The target is a bacterial carrier domain-containing protein.

Target sequence: MNERELIAGFIQELINEPVSDHASNLFEQGFLTSLDVLDLLAFLENTFGLEISEEDVDMESFGTIDGLVGLVERKRNLGVRQ

Starting binder: MRKRRRKGYSEKALRLEAAYLNGDPEEIKEVLEELSEKRVKLLLLIAEELDPDAEEIIRILREILEERRKEKQ

Here is the predicted structure of the unmutated complex.
Amino acid sequence: MNERELIAGFIQELINEPVSDHASNLFEQGFLTSLDVLDLLAFLENTFGLEISEEDVDMESFGTIDGLVGLVERKRNLGVRQ
Amino acid sequence: MRKRRRKGYSEKALRLEAAYLNGDPEEIKEVLEELSEKRVKLLLLIAEELDPDAEEIIRILREILEERRKEKQ
């Protein structure tokens, strides 16, 4: 099971809808709202052992499944560097 | 029809959703005040950057941060 599968599965469970287009902006589409962010942050931190900081947040990273996958890959590389 | 966020997700997230549906800023603030300052700042940033309908949440998060700043005096 890879990072994309984990993230896509979580997002689909969170919004209770399938998401076939991993590049679609989930906030723009109305599928995600600020109410969902607490659960999303906890998922990312607990599942991947990461710490999300303000530097990690932007429209390209948090609005799409593709962006979240890239964020996780980047953060795991930085964690290994430590 | 029961497929909701019931998988032991935090009571806080469920309370926040309920408070938001009631439309009561005081209830929303009560839930958000339980968050750490780091979590409040992250939520504020994400709401400001990504959620076109987050005006009320943003206002409340800003109030919480300002109140916490004053309490440090």
């Amino acid at each position: 099971m890879n990072e994309r599968e984990l993230i896509a599965g979580f997002i689909q469970e969170l919004i209770n809808e399938p998401v076939s287009d991993h590049a679609s902006n989930l906030f723009e589409q109305g599928f995600l709202t600020s109410l969902d962010v607490l659960d999303l942050l906890a998922f990312l931190e607990n599942t991947f052992g990461l710490e999300i900081s303000e530097e990690d947040v932007d429209m390209e990273s948090f609005g799409t499944i593709d962006g979240l996958v890239g964020l996780v890959e980047r953060k795991r590389n930085l964690g290994v560097r430590q | 029809m029961r497929k909701r966020r019931r998988k032991g997700y935090s009571e806080k997230a469920l309370r926040l959703e309920a408070a938001y549906l009631n439309g009561d800023p005081e209830e929303i603030k009560e839930v958000l005040e339980e968050l750490s300052e780091k979590r409040v700042k992250l939520l504020l940033l994400i709401a400001e950057e990504l959620d076109p309908d987050a005006e009320e949440i943003i206002r409340i998060l800003r109030e919480i941060l300002e109140e916490r700043r004053k309490e440090k005096q």

All structures and changes in binding described here are computed predictions, not laboratory measurements.

Q: Binder Ser10 grazes target Asp39, Leu45 rests on target Glu54 and Val57, and Asp51 touches target Phe27 and Thr33 while hydrogen-bonding to Ser34. Does changing serine 10 to asparagine, leucine 45 to isoleucine and aspartate 51 to leucine damage predicted binding?

A: It does, so the starting design remains our reference, the best so far. Leu51 touches the same target residues, but its side chain cannot hydrogen-bond. That is a plausible cost, though this step does not separate the substitutions.

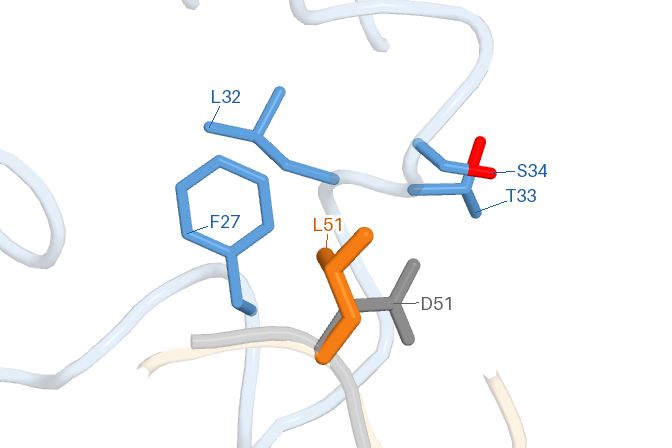
Aspartate 51 to leucine, with the old side chain gray, the new one orange, and target Phe27, Thr33 and Ser34 blue. In every panel, a dashed line is a polar contact in that particular model; a bond that most other predictions lack is treated as absent in the text.

Q: If I change only leucine 45 to phenylalanine, over target Glu54 and Val57, does predicted binding go down?

A: No, it holds steady. The ring also reaches target Met59, apparently to little benefit, and the reference keeps leucine.

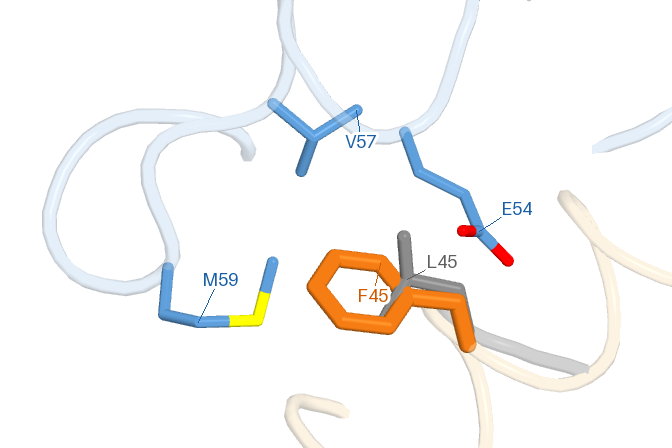
Leucine 45 to phenylalanine, beside target Glu54, Val57 and Met59.

Q: Tyr20, in the binder's first helix, lies against target Leu35, while the binder's own Leu35 meets target Leu38. Is changing tyrosine 20 to arginine and leucine 35 to lysine expected to enhance or reduce affinity?

A: It is expected to reduce it. Lys35 still meets target Leu38, but Arg20 finds no lasting partner and the binder shifts. Charges probably suit these oily leucines poorly.

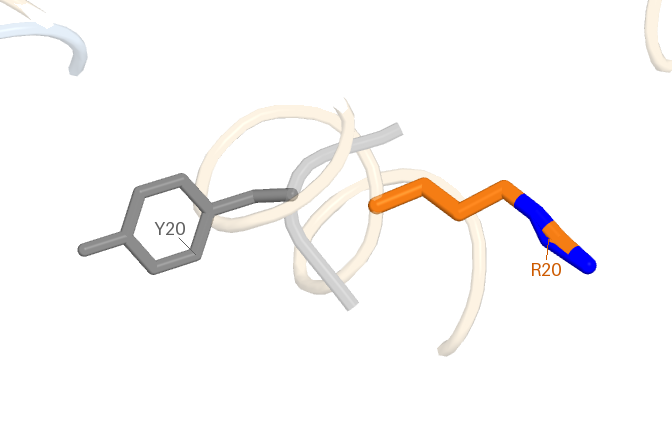
Tyrosine 20 to arginine, with the old binder overlaid on the new pose and no target residue close enough to draw.

Q: In the binder's third helix, Leu42 touches target Ser53 and Glu54, Leu43 touches target Val37, and Ile46 sits among target Val37, Leu41, Val57 and Phe62. Does changing leucine 42 to tyrosine, leucine 43 to serine and isoleucine 46 to serine harm binding?

A: Predicted binding suffers badly, and the binder cannot be placed reliably. Small, polar serine may leave the hydrophobic patch under position 46 unfilled, though any of the three could contribute.

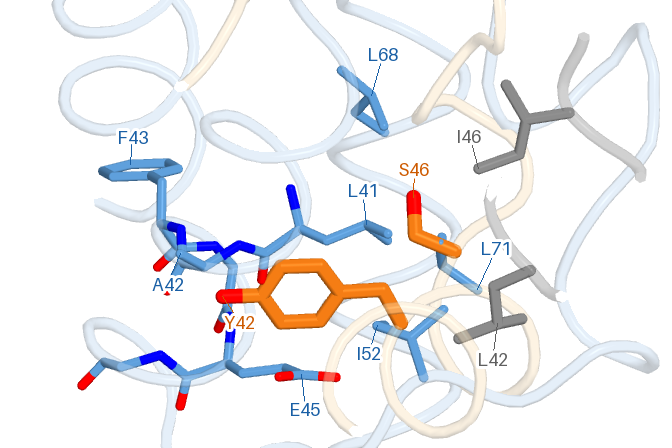
Leucine 42 to tyrosine and isoleucine 46 to serine, overlaid on the earlier pose, with target residues including Leu41, Glu45 and Ile52.

Q: Glu27, in the binder's second helix, makes no lasting contact with the target. If I change glutamate 27 to glycine, does predicted binding fall?

A: No, it rises, and this becomes the reference. Gly27 has no target partner either, and binder Tyr9 eases off target Asp39. The contacts do not explain the gain.

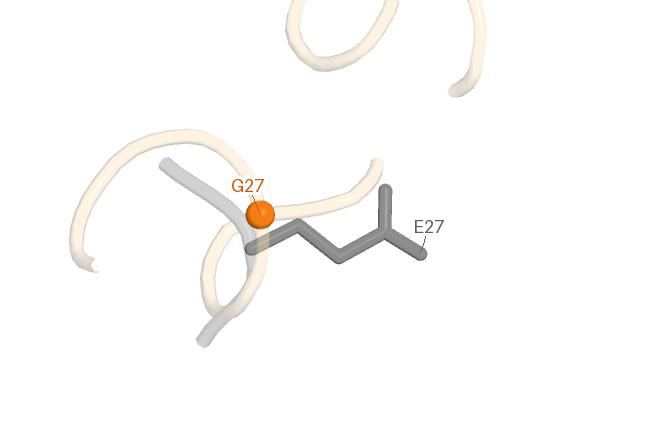
Glutamate 27 to glycine, with no target residue near enough to show.

Q: Binder Leu43, Leu45 and Ile46 cover the patch around target Val37 and Val57. Should we expect leucine 43 to isoleucine, leucine 45 to glutamine and isoleucine 46 to histidine to raise or lower affinity?

A: We should expect much lower affinity, and no dependable arrangement of the pair emerges. Polar side chains over this greasy surface are again a likely cause.

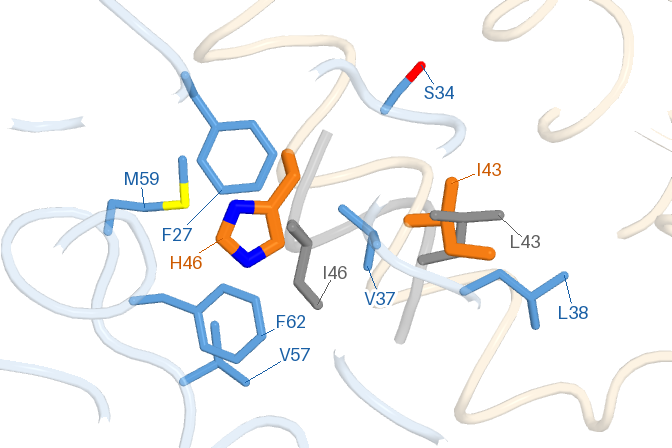
Isoleucine 46 to histidine and leucine 43 to isoleucine, near target Val37, Val57 and Phe62.

Q: Binder Arg4 and Arg5 brush target Thr33 and Asn16 respectively, and Leu50 nestles against target Phe27, Met59 and Phe62. Does changing arginine 4 to lysine, arginine 5 to leucine and leucine 50 to alanine weaken binding?

A: Predicted binding is stable, and the reference stands. Ala50 retains only target Phe27, but binder Glu49 picks up target Met59, perhaps compensating.

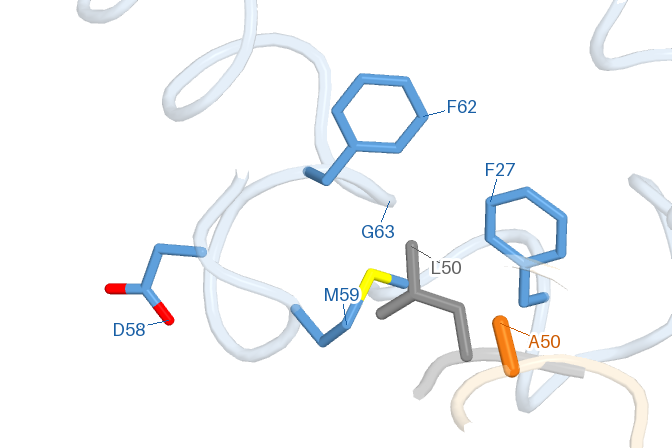
Leucine 50 to alanine, facing target Phe27, Met59 and Phe62.

Q: From those same contacts, if I instead change arginine 5 to glutamine and leucine 50 to tyrosine, does modelled binding drop?

A: No, it stays level, and neither is kept. Tyr50 touches target Phe27, Glu28 and Met59 and hydrogen-bonds to the Met59 backbone, but leaves Phe62. Gains and losses may cancel.

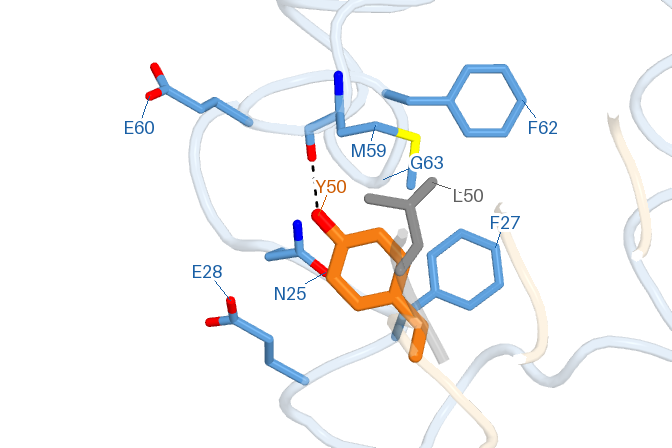
Leucine 50 to tyrosine, among target Phe27, Glu28, Met59 and Phe62.

Q: Binder Leu42 now lies on target Leu41, Ile52 and Glu54, and Leu43 on target Val37. Is leucine 42 to tryptophan, with leucine 43 to isoleucine, expected to help or hurt affinity?

A: It is expected to hurt greatly. Yet Trp42 adds target Ser53, Val57 and Phe62, and Ile43 adds target Leu38. More contact need not mean a better fit: the ring may be too bulky, or isoleucine may suit the helix less well.

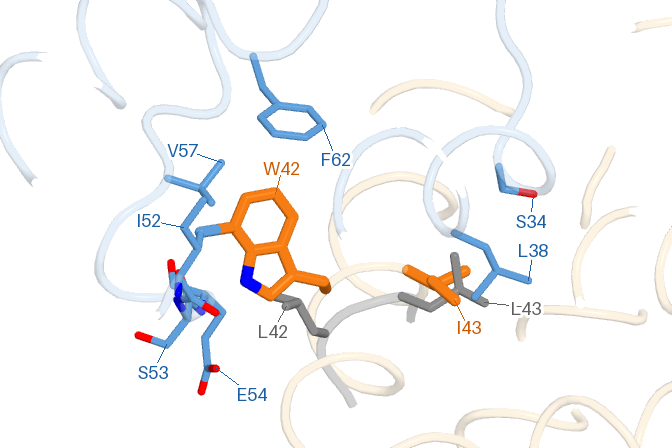
Leucine 42 to tryptophan and leucine 43 to isoleucine, with target Leu38, Ile52, Ser53 and Glu54.

Q: Binder Lys3 has no steady partner, Lys38 forms a salt bridge with target Glu51, and Leu45 meets target Glu54 and Val57. Does changing lysine 3 to glutamate, lysine 38 to tryptophan and leucine 45 to isoleucine impair predicted binding?

A: It does. The binder shifts, with Trp38 settling on target Leu41 and Ile52 through Glu54, and Ile45 on target Met59. Losing a positive charge beside this acidic surface may be responsible.

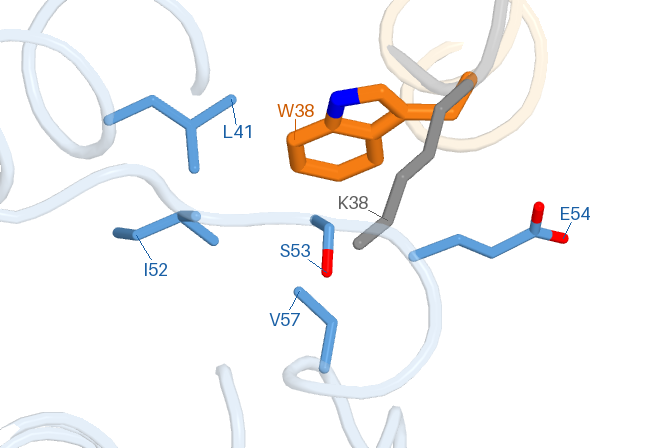
Lysine 38 to tryptophan, with the old binder overlaid on the new pose, near target Leu41, Ile52 and Glu54.

Q: Binder Lys3 is still unengaged, and Tyr9 only skims target Asp39. If I change lysine 3 to phenylalanine and tyrosine 9 to lysine, does predicted binding decline?

A: No, it is about the same, and the reference stays. Phe3 finds no partner and Lys9 just brushes target Leu14 and Asp39, probably too lightly to matter.

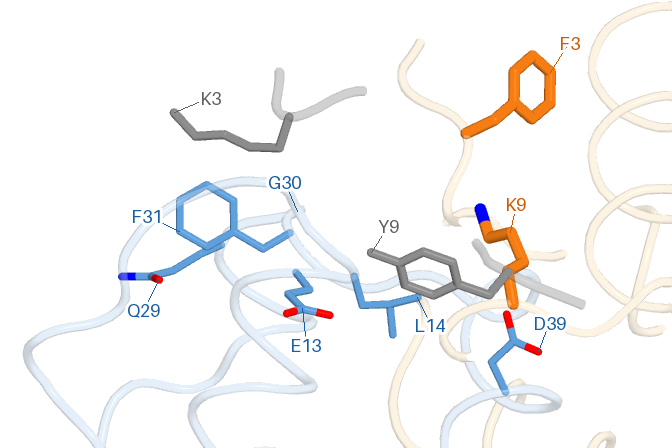
Tyrosine 9 to lysine and lysine 3 to phenylalanine, with target residues including Leu14 and Asp39.

Q: Binder Arg5 grazes target Asn16, and Leu43 rests on target Val37. Are arginine 5 to proline and leucine 43 to asparagine expected to enhance or reduce affinity?

A: They are expected to enhance it, and both enter the reference. Their own partners are unchanged, but binder Tyr9 gains target Asp36, Lys41 gains target Glu54, and Lys38 forms a salt bridge with target Glu45. A stiffer loop or a subtly reseated helix could explain this.

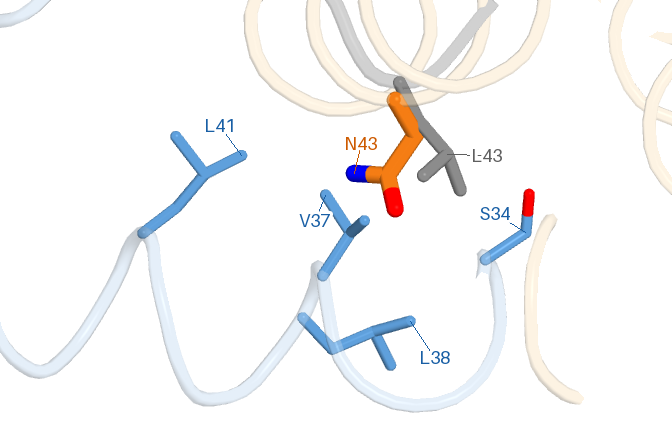
Leucine 43 to asparagine, beside target Ser34, Val37, Leu38 and Leu41.

Q: Binder Lys7 touches target Glu13 and Asn16 and shares a backbone hydrogen bond with target Leu14. Tyr9 touches that leucine and hydrogen-bonds to target Leu35 and Asp36, while Glu49 lies against target Asp58. Does changing lysine 7 to asparagine, tyrosine 9 to proline and glutamate 49 to leucine damage binding?

A: No, predicted binding improves, and all three join the reference. Asn7 keeps target Glu13, Pro9 makes only glancing contact, and Leu49 covers target Val57 and Asp58. Trading like-charge repulsion for hydrophobic contact may help, although the loop substitutions could matter too.

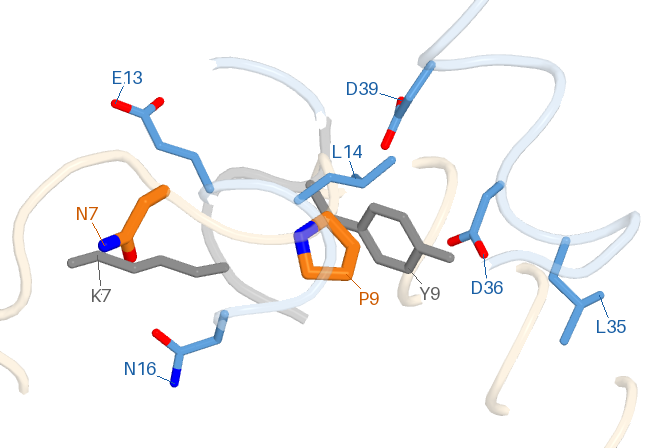
Lysine 7 to asparagine and tyrosine 9 to proline, near target Glu13, Leu14, Asp36 and Asp39.

Q: Binder Leu50 now contacts target Phe27, Met59, Phe62 and Gly63. If I change leucine 50 to isoleucine, does predicted binding go down?

A: Yes, sharply. Ile50 loses target Phe62 and Gly63, and binder Asp51 loses target Phe27. Since alanine and tyrosine are tolerated in an earlier reference, lost contact alone is a weak explanation. Isoleucine's branch next to the backbone may fit this helix end poorly.

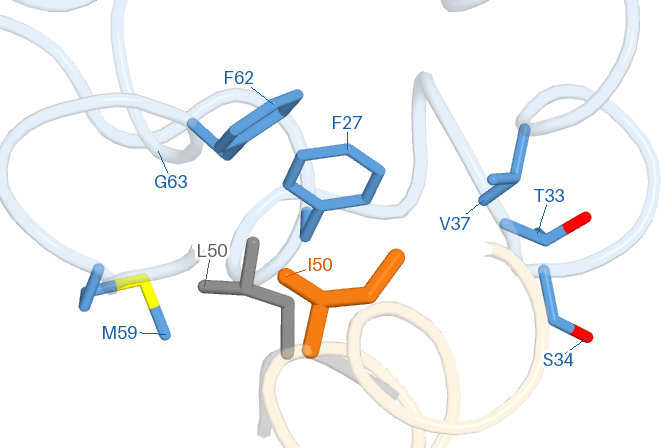
Leucine 50 to isoleucine, against target Phe27, Met59, Phe62 and Gly63.

Q: Binder Lys3 has no regular contact, Gly8 skims target Glu13 and Leu14, and Lys12 leans on target Leu38. Should lysine 3 to proline, glycine 8 to proline and lysine 12 to alanine strengthen or weaken affinity?

A: They are predicted to weaken it. Neither proline engages the target, and binder Ala12 and Ala13 hold target Leu38 less closely. Either that loosening or an overly rigid loop could be the cause.

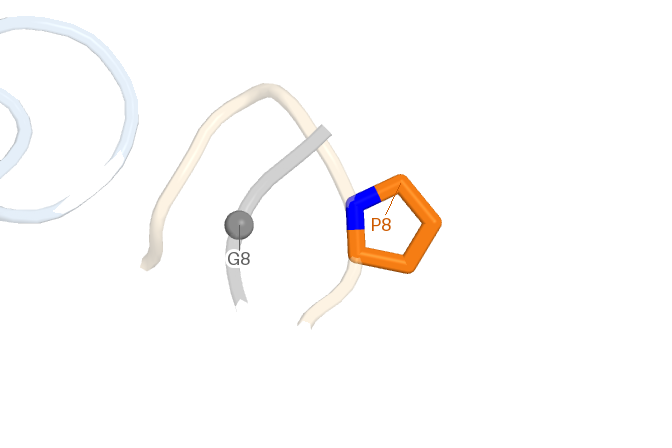
Glycine 8 to proline, with the old binder overlaid on the new pose and no target residue within drawing range.

Q: Binder Arg39 lies along target Leu41 and forms a salt bridge with Glu45, while Ala54, in a loop, grazes target Ser34. Does changing arginine 39 to alanine and alanine 54 to valine harm predicted binding?

A: It does, severely. Ala39 loses both partners, while Val54 still just grazes the serine. The missing arginine is the likelier cause, though it is not tested alone.

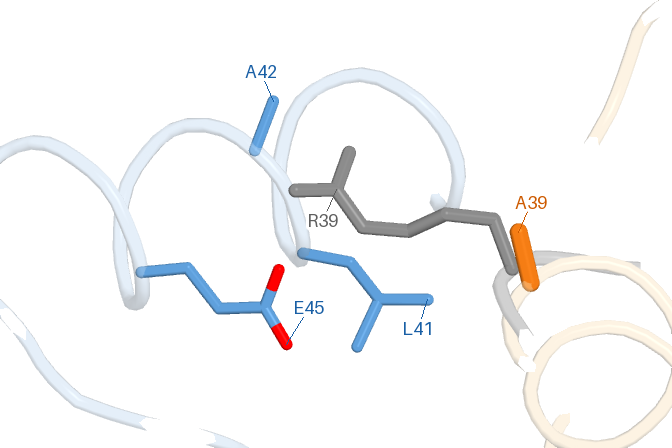
Arginine 39 to alanine, opposite target Leu41, Ala42 and Glu45.

Q: The reference retains those Arg39 contacts, its Lys41 touches target Glu54, and its Leu14 has no target partner. If I change leucine 14 to tyrosine, arginine 39 to lysine and lysine 41 to arginine, does modelled binding fall?

A: No, it holds, and the reference is unchanged. Tyr14 stays unengaged and Arg41 keeps target Glu54. Lys39 leaves target Leu41 but preserves the salt bridge, suggesting that charge matters most here.

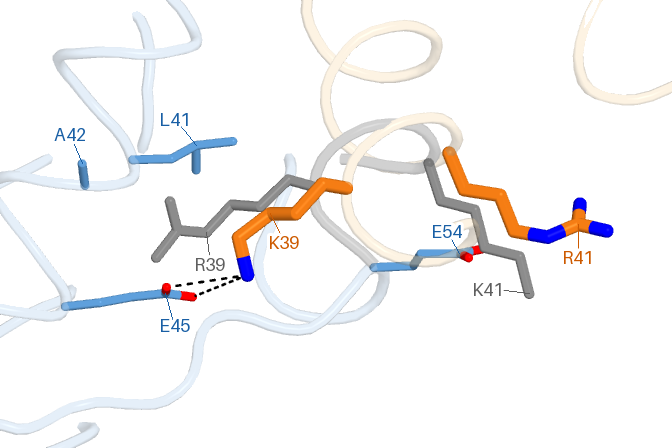
Arginine 39 to lysine and lysine 41 to arginine, with target Leu41, Glu45 and Glu54.

Q: Leu16, in the binder's first helix, rests on target Leu35. Is leucine 16 to methionine expected to enhance or reduce affinity?

A: It is expected to reduce it, even though Met16 reaches both target Leu35 and Leu38. The contacts offer no explanation, but flexible methionine may cost more to hold in place.

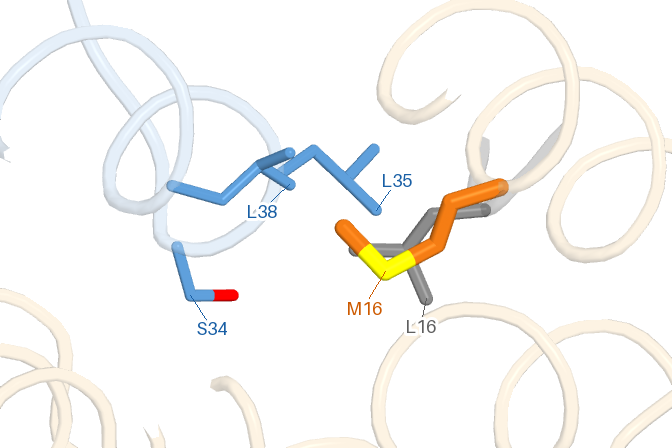
Leucine 16 to methionine, beside target Ser34, Leu35 and Leu38.

The best design overall carries arginine 5 to proline, lysine 7 to asparagine, tyrosine 9 to proline, glutamate 27 to glycine, leucine 43 to asparagine and glutamate 49 to leucine. It is predicted to bind far better than the starting binder, with a confidently modelled interface.

Final binder: MRKRPRNGPSEKALRLEAAYLNGDPEGIKEVLEELSEKRVKLNLLIAELLDPDAEEIIRILREILEERRKEKQ

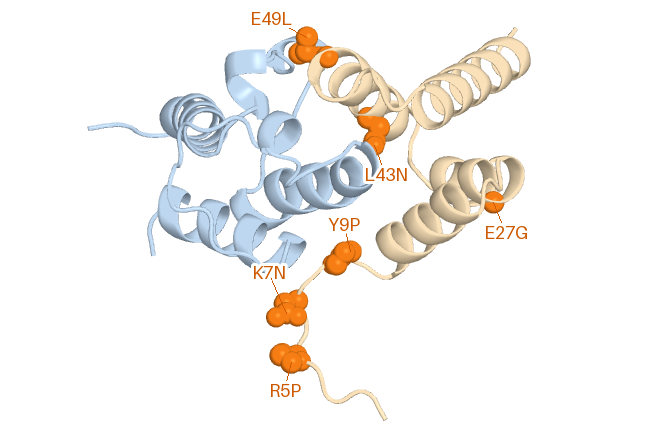
The final complex, with the target pale blue, the binder pale orange and side chains that differ from the start as orange spheres.

So what does this target want? The predictions favor a helix that lays hydrophobic side chains across target Phe27, Val37, Leu41, Val57, Met59 and Phe62. Binder Leu42, Leu45, Ile46, Leu49 and Leu50 supply them, while position 43 accepts polar asparagine. Alongside, the binder's Leu16 and Tyr20 cover target Leu35.

Around that patch, the predictions favor positive charges at binder positions 38 and 39, facing target Glu45 and Glu51, and a hydrogen-bonding aspartate at 51 for target Ser34.

The clearest things to avoid are isoleucine at binder position 50 and methionine at 16, each of which lowers predicted binding alone. Combined substitutions also warn, less directly, against polar residues at 46, large aromatics at 42 and removing the charge at 38 or 39.